The nanobody covers a patch of Gp65 made of one face of a helix, the loop that follows it and the edge of a short strand. The helix offers charged and polar side chains at one end and more hydrophobic ones at the other, while the strand offers backbone groups for hydrogen bonding.

The target sequence is: MGRSRYVVSAYLYFDLKDVADPVAKMAVRRNEALEGNRFIAFPGCPLEGIELEDGQIEMRFPRGEEIRTVLINWLMYWGTPFRVLP

The starting nanobody is: EVQLLESGGGEVQPGGSLRLSCAASGFTIGDHYMSWYRQAPGKQREWVSTISNSGSTYYAESVKGRFTISRDNAKNTLYLQMSSLRAEDTAVYYCATAVVRSSGGIFDYTGYWGQGTLVTVKP

A model of the two together, with the target as the first chain:
């Protein structure tokens, strides 16, 4: 890899227990039949997440700057710490 | 240690202008998404504007065309130029960011907020 012109796809994680109570209580869940994924959507959040068995929420860390900005501001607004893993 | 310090708030007439500053230390603002928020008494804190690490700017509908976010990376300072101020702009204004800390290829983001600067728009 001589040039790192492209960012490797990254995933973003936060713990459901760290989500502010008003937001967590309004979350909408749906289960995907084909792969068994437990999708969760939060008010004001631009993406659905996957609810993991350990209580973490997984999202793709979007490459699009507009969606990324909205997601980061949503996390900051509610005081939700998050982690990005490549 | 991360610090955000807002200044430039004050009392202003309707239609007036103010420039808010947010001096940052402990991280490089040019590598981070930097935001302004505000909170009027008795109301929820609301997002105002964001400048991304690439320099792209975003605004809440209520302030579009009146407010301009900018930064000076050499001074590590974020700005909010406010124009055509209205009574409903009266609020404490906060700058905020999620500061990244990297270890072993893991990127941990923690939110930090300044103490705020009061803007009062008087009749």
């Amino acid at each position: 890899m001589g040039r790192s012109r492209y960012v490797v796809s990254a995933y973003l994680y936060f713990d459901l227990k760290d989500v502010a109570d008003p937001v967590a209580k309004m979350a909408v869940r749906r289960n995907e039949a084909l792969e068994g994924n437990r999708f969760i959507a939060f008010p004001g959040c631009p993406l659905e997440g996957i609810e993991l068995e350990d209580g973490q929420i997984e999202m793709r860390f979007p490459r699009g700057e507009e969606i990324r900005t909205v997601l980061i501001n949503w996390l900051m607004y509610w005081g939700t710490p998050f982690r990005v893993l490549p | 240690e991360v610090q955000l310090l807002e200044s430039g708030g004050g009392e202003v007439q309707p239609g007036g202008s103010l420039r808010l500053s947010c001096a940052a230390s402990g991280f490089t603002i040019g590598d981070h998404y930097m935001s302004w928020y505000r909170q009027a008494p008795g109301k929820q804190r609301e997002w105002v504007s964001t400048i991304s690490n690439s320099g792209s700017t975003y605004y809440a509908e209520s302030v579009k065309g009146r407010f301009t976010i900018s930064r000076d990376n050499a001074k590590n300072t974020l700005y909010l130029q406010m124009s055509s101020l209205r009574a409903e702009d009266t609020a404490v204004y906060y700058c905020a960011t999620a500061v990244v800390r990297s270890s072993g290829g893991i990127f941990d983001y923690t939110g930090y907020w300044g103490q705020g600067t009061l803007v009062t728009v008087k009749p």

Residues are numbered sequentially along each chain, not by an antibody scheme. The binder's CDR1, CDR2 and nearby framework meet the target helix from Glu65 to Tyr77, and its CDR3 runs along the target strand from Phe82 to Leu85. All structures and effects on binding here come from computation, not measurement. Each candidate is built from, and compared with, the reference, meaning the best design so far.

What happens when Tyr33Thr is made in CDR1? Computed binding goes down sharply. The tyrosine lies against target Arg68, Thr69 and Ile72, and with threonine the binder cannot be placed reliably. The short side chain probably cannot cover the same stretch of helix.

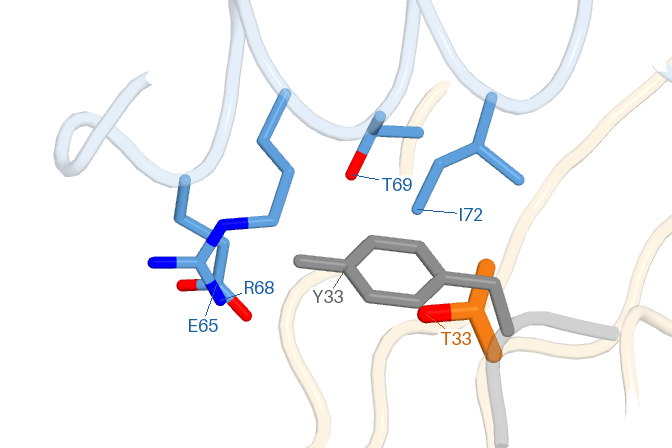
Tyr33Thr is shown with the old side chain in gray, the new one in orange, and target Glu65, Arg68, Thr69 and Ile72 in blue. Here and below, any dashes link polar atoms that lie close in one sampled model; the text goes by what most predictions agree on, which may be fewer bonds.

How does Ser52Lys in CDR2 fare? It sends computed binding far down. The serine hydrogen-bonds to target Glu65, whereas the lysine candidate has no dependable modelled complex. A positive charge might seem to suit glutamate, but lysine is probably too long for such a close approach.

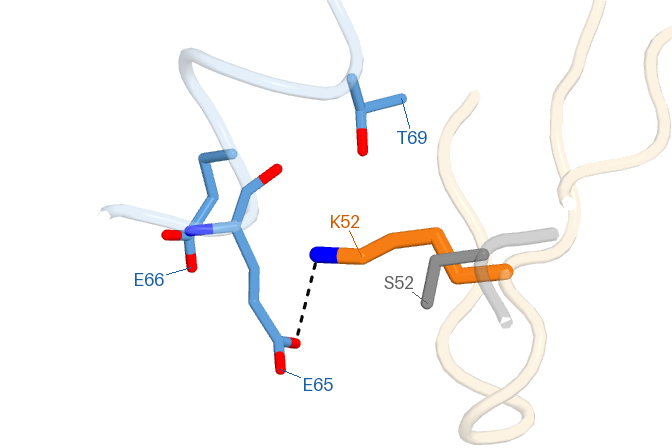
Ser52Lys appears beside target Glu65, Glu66 and Thr69.

What does Ser35Tyr do in CDR1? Computed binding drops steeply. Serine forms a hydrogen bond with target Asn73, and tyrosine leaves the binding arrangement uncertain. Both carry a hydroxyl, but there is probably no room for a ring against the helix.

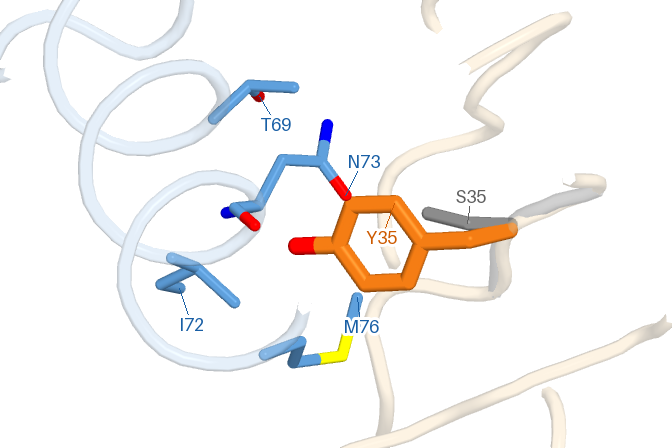
Ser35Tyr is laid onto the reference pose near target Thr69, Ile72, Asn73 and Met76.

What follows from Thr50Ala in CDR2? Computed binding goes down a long way. Threonine touches target Thr69 and hydrogen-bonds to Asn73, while the alanine candidate cannot be positioned with confidence. Losing the hydroxyl and some contact surface is the likely cause.

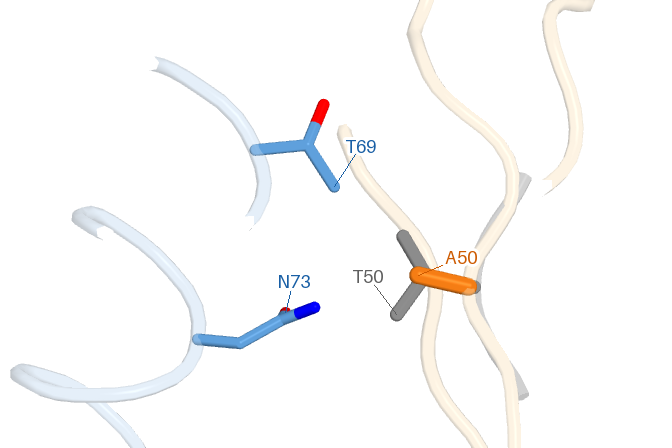
Thr50Ala is drawn with target Thr69 and Asn73.

How does Tyr109Phe in CDR3 compare with the reference? Computed binding holds about level, and the reference stays. Either ring rests against target Phe82 and Val84, and the backbone hydrogen bond with Phe82 persists. The hydroxyl therefore seems dispensable.

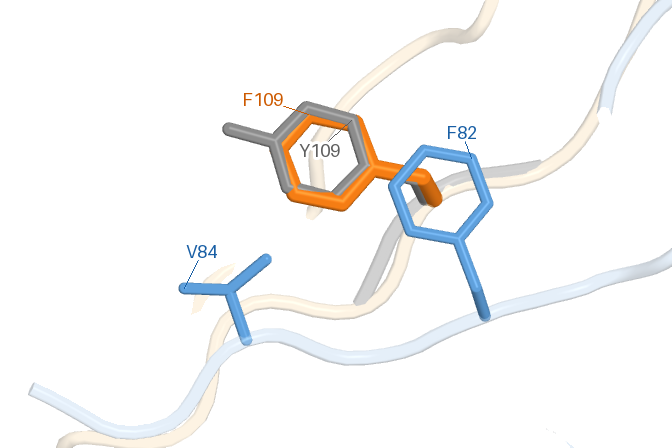
Tyr109Phe sits next to target Phe82 and Val84.

What is the effect of Thr97Leu at the base of CDR3? Computed binding goes down. Threonine only grazes target Met76, yet with leucine the complex becomes uncertain. So faint a contact does not explain the loss, which may reflect a role in supporting the loop.

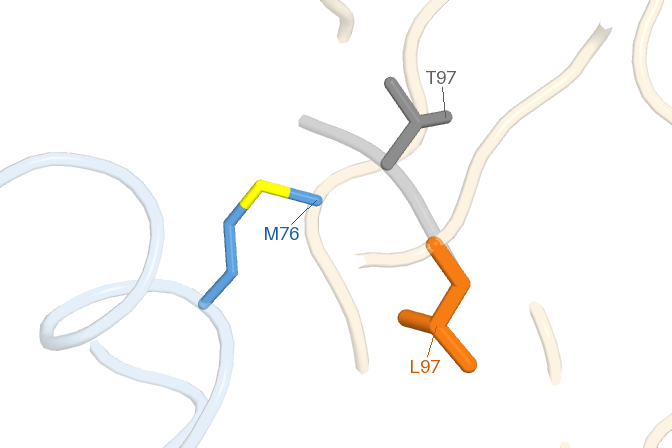
Thr97Leu is shown with target Met76.

What about Thr97Phe at the same position? Computed binding falls heavily. Again a marginal contact with target Met76 gives way to an unreliable placement. Together, the two substitutions suggest that this position tolerates added hydrophobic bulk poorly.

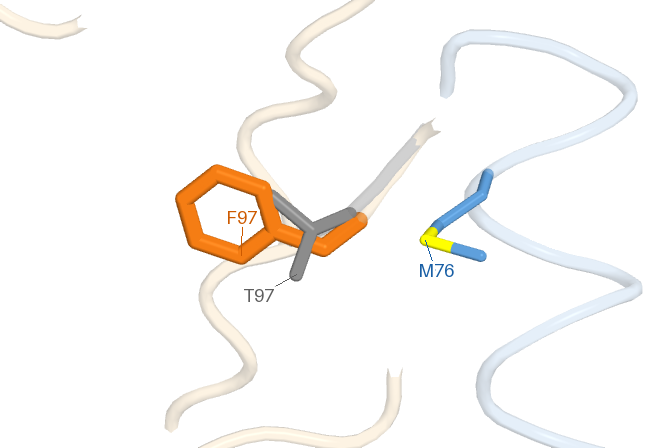
Ths view lays Thr97Phe onto the reference pose near target Met76.

Where does Ser52Thr in CDR2 lead? Computed binding goes up, and this candidate becomes the reference. Threonine keeps serine's hydrogen bond and close contact with target Glu65. Elsewhere, binder Tyr37 now nestles against target Asn73, and binder Tyr58 against Glu65. Unlike lysine, threonine preserves a short-reach hydroxyl, and its methyl may help seat the loop.

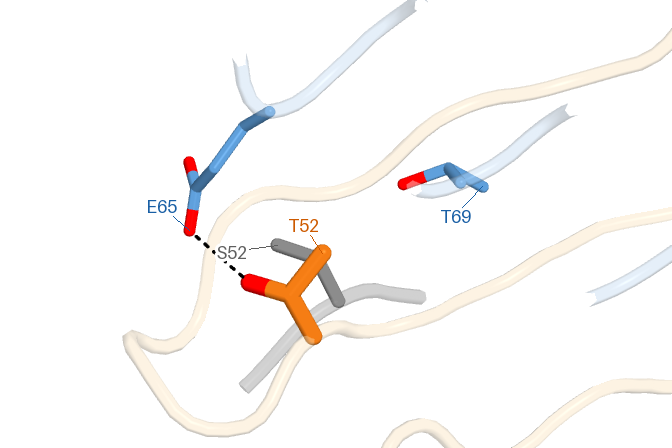
Ser52Thr appears with target Glu65 and Thr69.

What comes of Phe107Leu in CDR3? Computed binding is essentially unchanged, so phenylalanine stays. Leucine retains the backbone hydrogen bond with target Val84 and the contacts with Val84 and Pro86, suggesting that a ring is unnecessary. The packing just gained by binder Tyr37 and Tyr58 disappears, as does the salt bridge from binder Asp108 to target Arg83, at no evident cost.

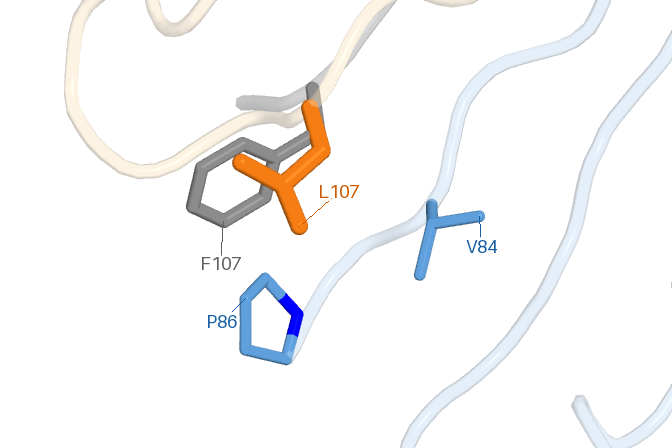
Phe107Leu is drawn beside target Val84 and Pro86.

How does the design respond to Ala98Leu in CDR3? Its computed binding goes down. Alanine fits against target Met76 and Phe82, and leucine reaches Ile72 as well. However, binder Tyr33 loses touch with target Arg68, and binder Tyr37 loses its packing and side-chain hydrogen bond with target Asn73. The larger residue may push its neighbours out of position.

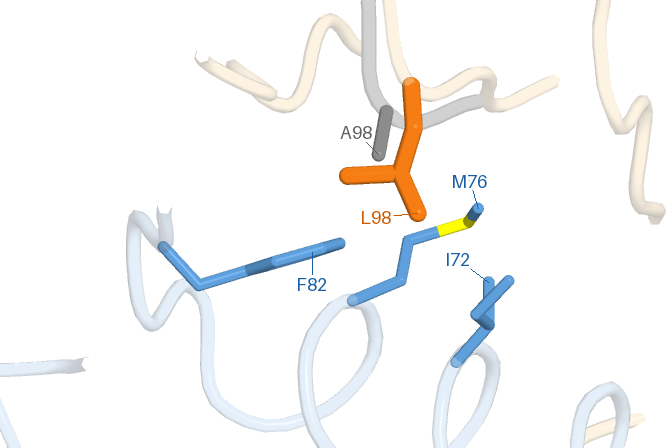
Ala98Leu is shown among target Ile72, Met76 and Phe82.

What happens with Met34Ser in CDR1? Computed binding goes up sharply, and the substitution joins Ser52Thr in the reference. Neither residue makes a lasting contact with the target. Binder Tyr58 gains a hydrogen bond to target Glu65, while binder Tyr33, Tyr37 and Ala98 lose packing against target Arg68, Asn73 and Phe82, respectively. These shifts do not account for so large a gain. This position usually points into the nanobody core, so an indirect effect on loop shape is plausible.

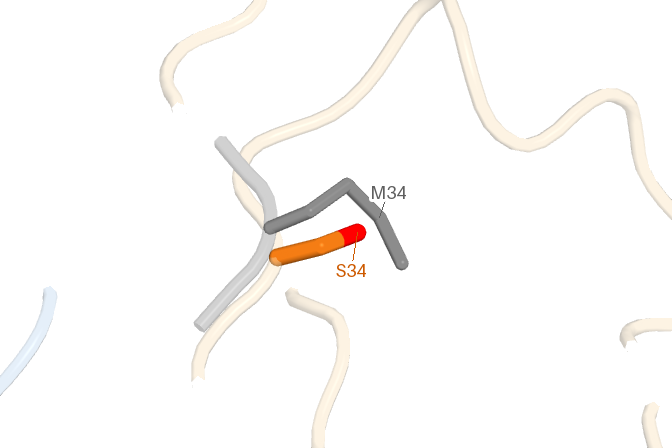
Met34Ser is shown with no target residue near enough to draw.

What does Gly111Val do in CDR3? Computed binding rises, and this substitution is also carried forward. Glycine only brushes target Met76, whereas valine settles against Met76 and Gly79. In the binder framework, Trp47 gains contact with target Asn73, and Trp113 a hydrogen bond to the backbone of target Met76. Valine probably fills open space at the end of the helix.

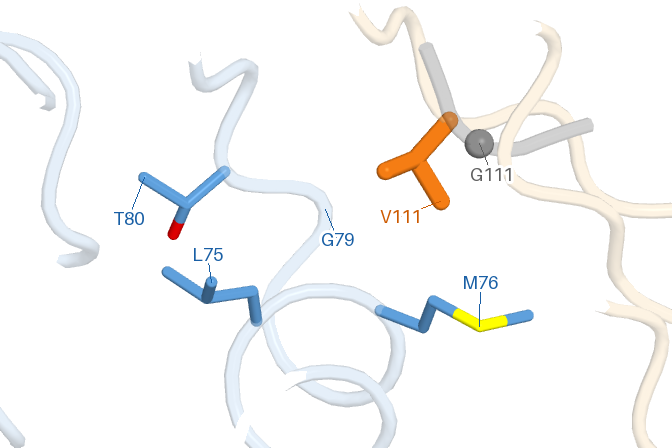
Gly111Val appears with target Leu75, Met76, Gly79 and Thr80.

How does Ala96Phe fare at the start of CDR3? Computed binding goes far down. The ring makes fuller contact with target Met76 than alanine does, but binder Tyr37 and Trp113 lose hydrogen bonds to target Asn73 and Met76, respectively, and binder Asp108 no longer touches target Arg83. The added bulk seems to disturb the surrounding fit.

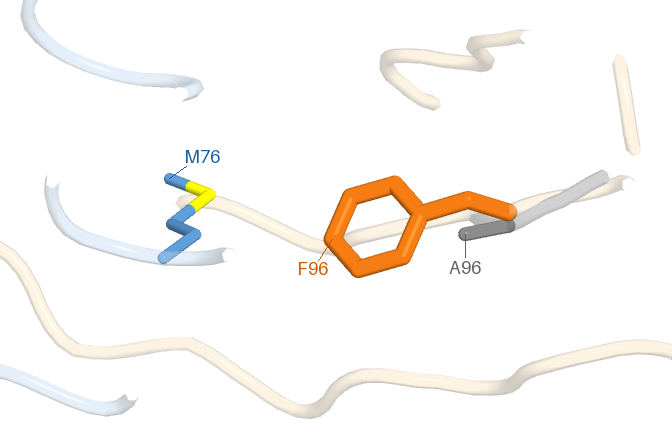
Ala96Phe is shown near target Met76, with the reference binder laid onto the new pose.

What is the result of Tyr109Ser in CDR3? There is a large drop in computed binding. Serine keeps the backbone hydrogen bond and contact with target Phe82 and adds a hydrogen bond to target Tyr6, but it no longer reaches Val84. Since phenylalanine is tolerated here, the ring's broad surface is probably what matters.

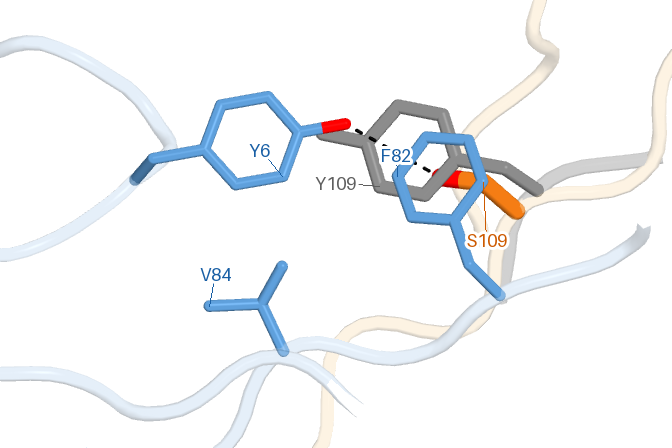
Tyr109Ser is drawn with target Tyr6, Phe82 and Val84.

Where does Ser56Asp in CDR2 leave the design? Computed binding goes down. Serine hydrogen-bonds to target Glu65, while aspartate touches it without that bond and brings a negative charge close. Repulsion between the carboxylates is a likely reason.

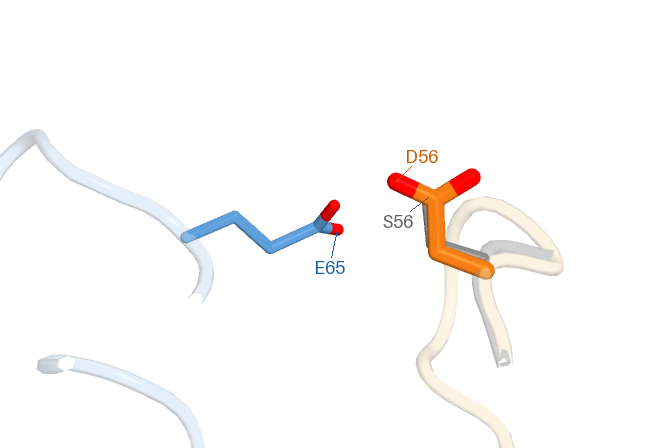
Ser56Asp sits beside target Glu65.

How does Thr50Asn in CDR2 turn out? It takes computed binding down. Asparagine still hydrogen-bonds to target Asn73, but leans against that residue instead of Thr69, and binder Tyr37 loses its bond to the Asn73 side chain. Taken with the alanine result, this suggests that threonine's compact shape and hydroxyl both count.

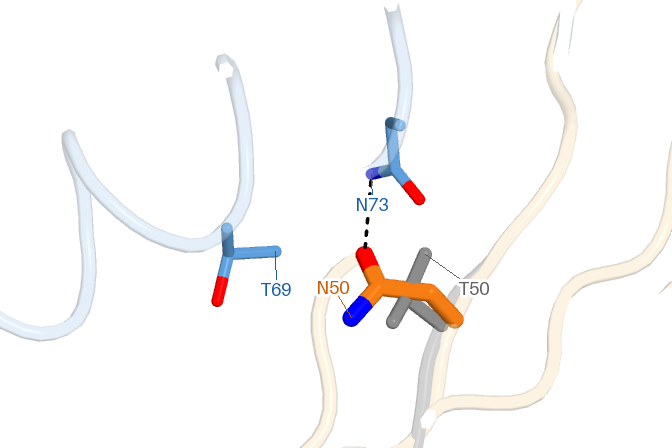
Thr50Asn is shown with target Thr69 and Asn73.

What follows from Phe107Glu in CDR3? Computed binding stays about the same, and the reference is kept. The contact with target Pro86 goes, but the backbone hydrogen bond with target Val84 remains. As with leucine, this position appears to work mainly through its backbone.

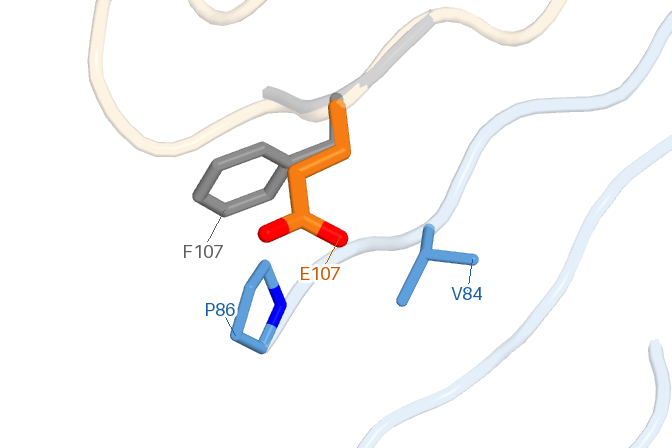
Phe107Glu appears next to target Val84 and Pro86.

The best design overall is Met34Ser/Ser52Thr/Gly111Val, with computed binding far above that of the start and a confidently predicted interface.

Its sequence is: EVQLLESGGGEVQPGGSLRLSCAASGFTIGDHYSSWYRQAPGKQREWVSTITNSGSTYYAESVKGRFTISRDNAKNTLYLQMSSLRAEDTAVYYCATAVVRSSGGIFDYTVYWGQGTLVTVKP

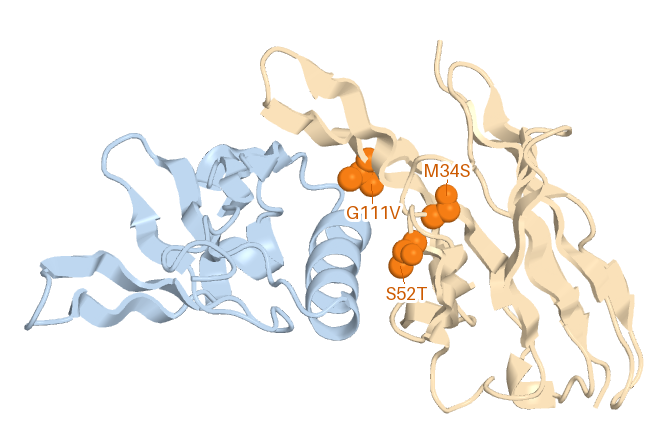
The whole complex has the target in pale blue and the binder in pale orange, with the Met34Ser/Ser52Thr/Gly111Val side chains as orange spheres.

Along the target helix, the predictions favor hydroxyl groups of the right reach. Binder Thr52, Ser54, Ser56 and Tyr58 surround target Glu65, while binder Ser35, Tyr37 and Thr50 hydrogen-bond to target Asn73. They also favor closely fitted hydrophobic contacts: binder Tyr33 over target Ile72, a small Ala98 and a branched Val111 against target Met76, and an aromatic ring at binder position 109 against target Phe82 and Val84. Binder positions 107 and 109 pair with the target strand through their backbones, and 107 accepts quite different side chains. Away from the contact surface, serine is preferred to methionine at binder position 34.

In the binder, the predictions argue against bulky side chains at 35 and 96 to 98, lysine at 52, a negative charge at 56, alanine or asparagine at 50, and small replacements for the rings at 33 and 109.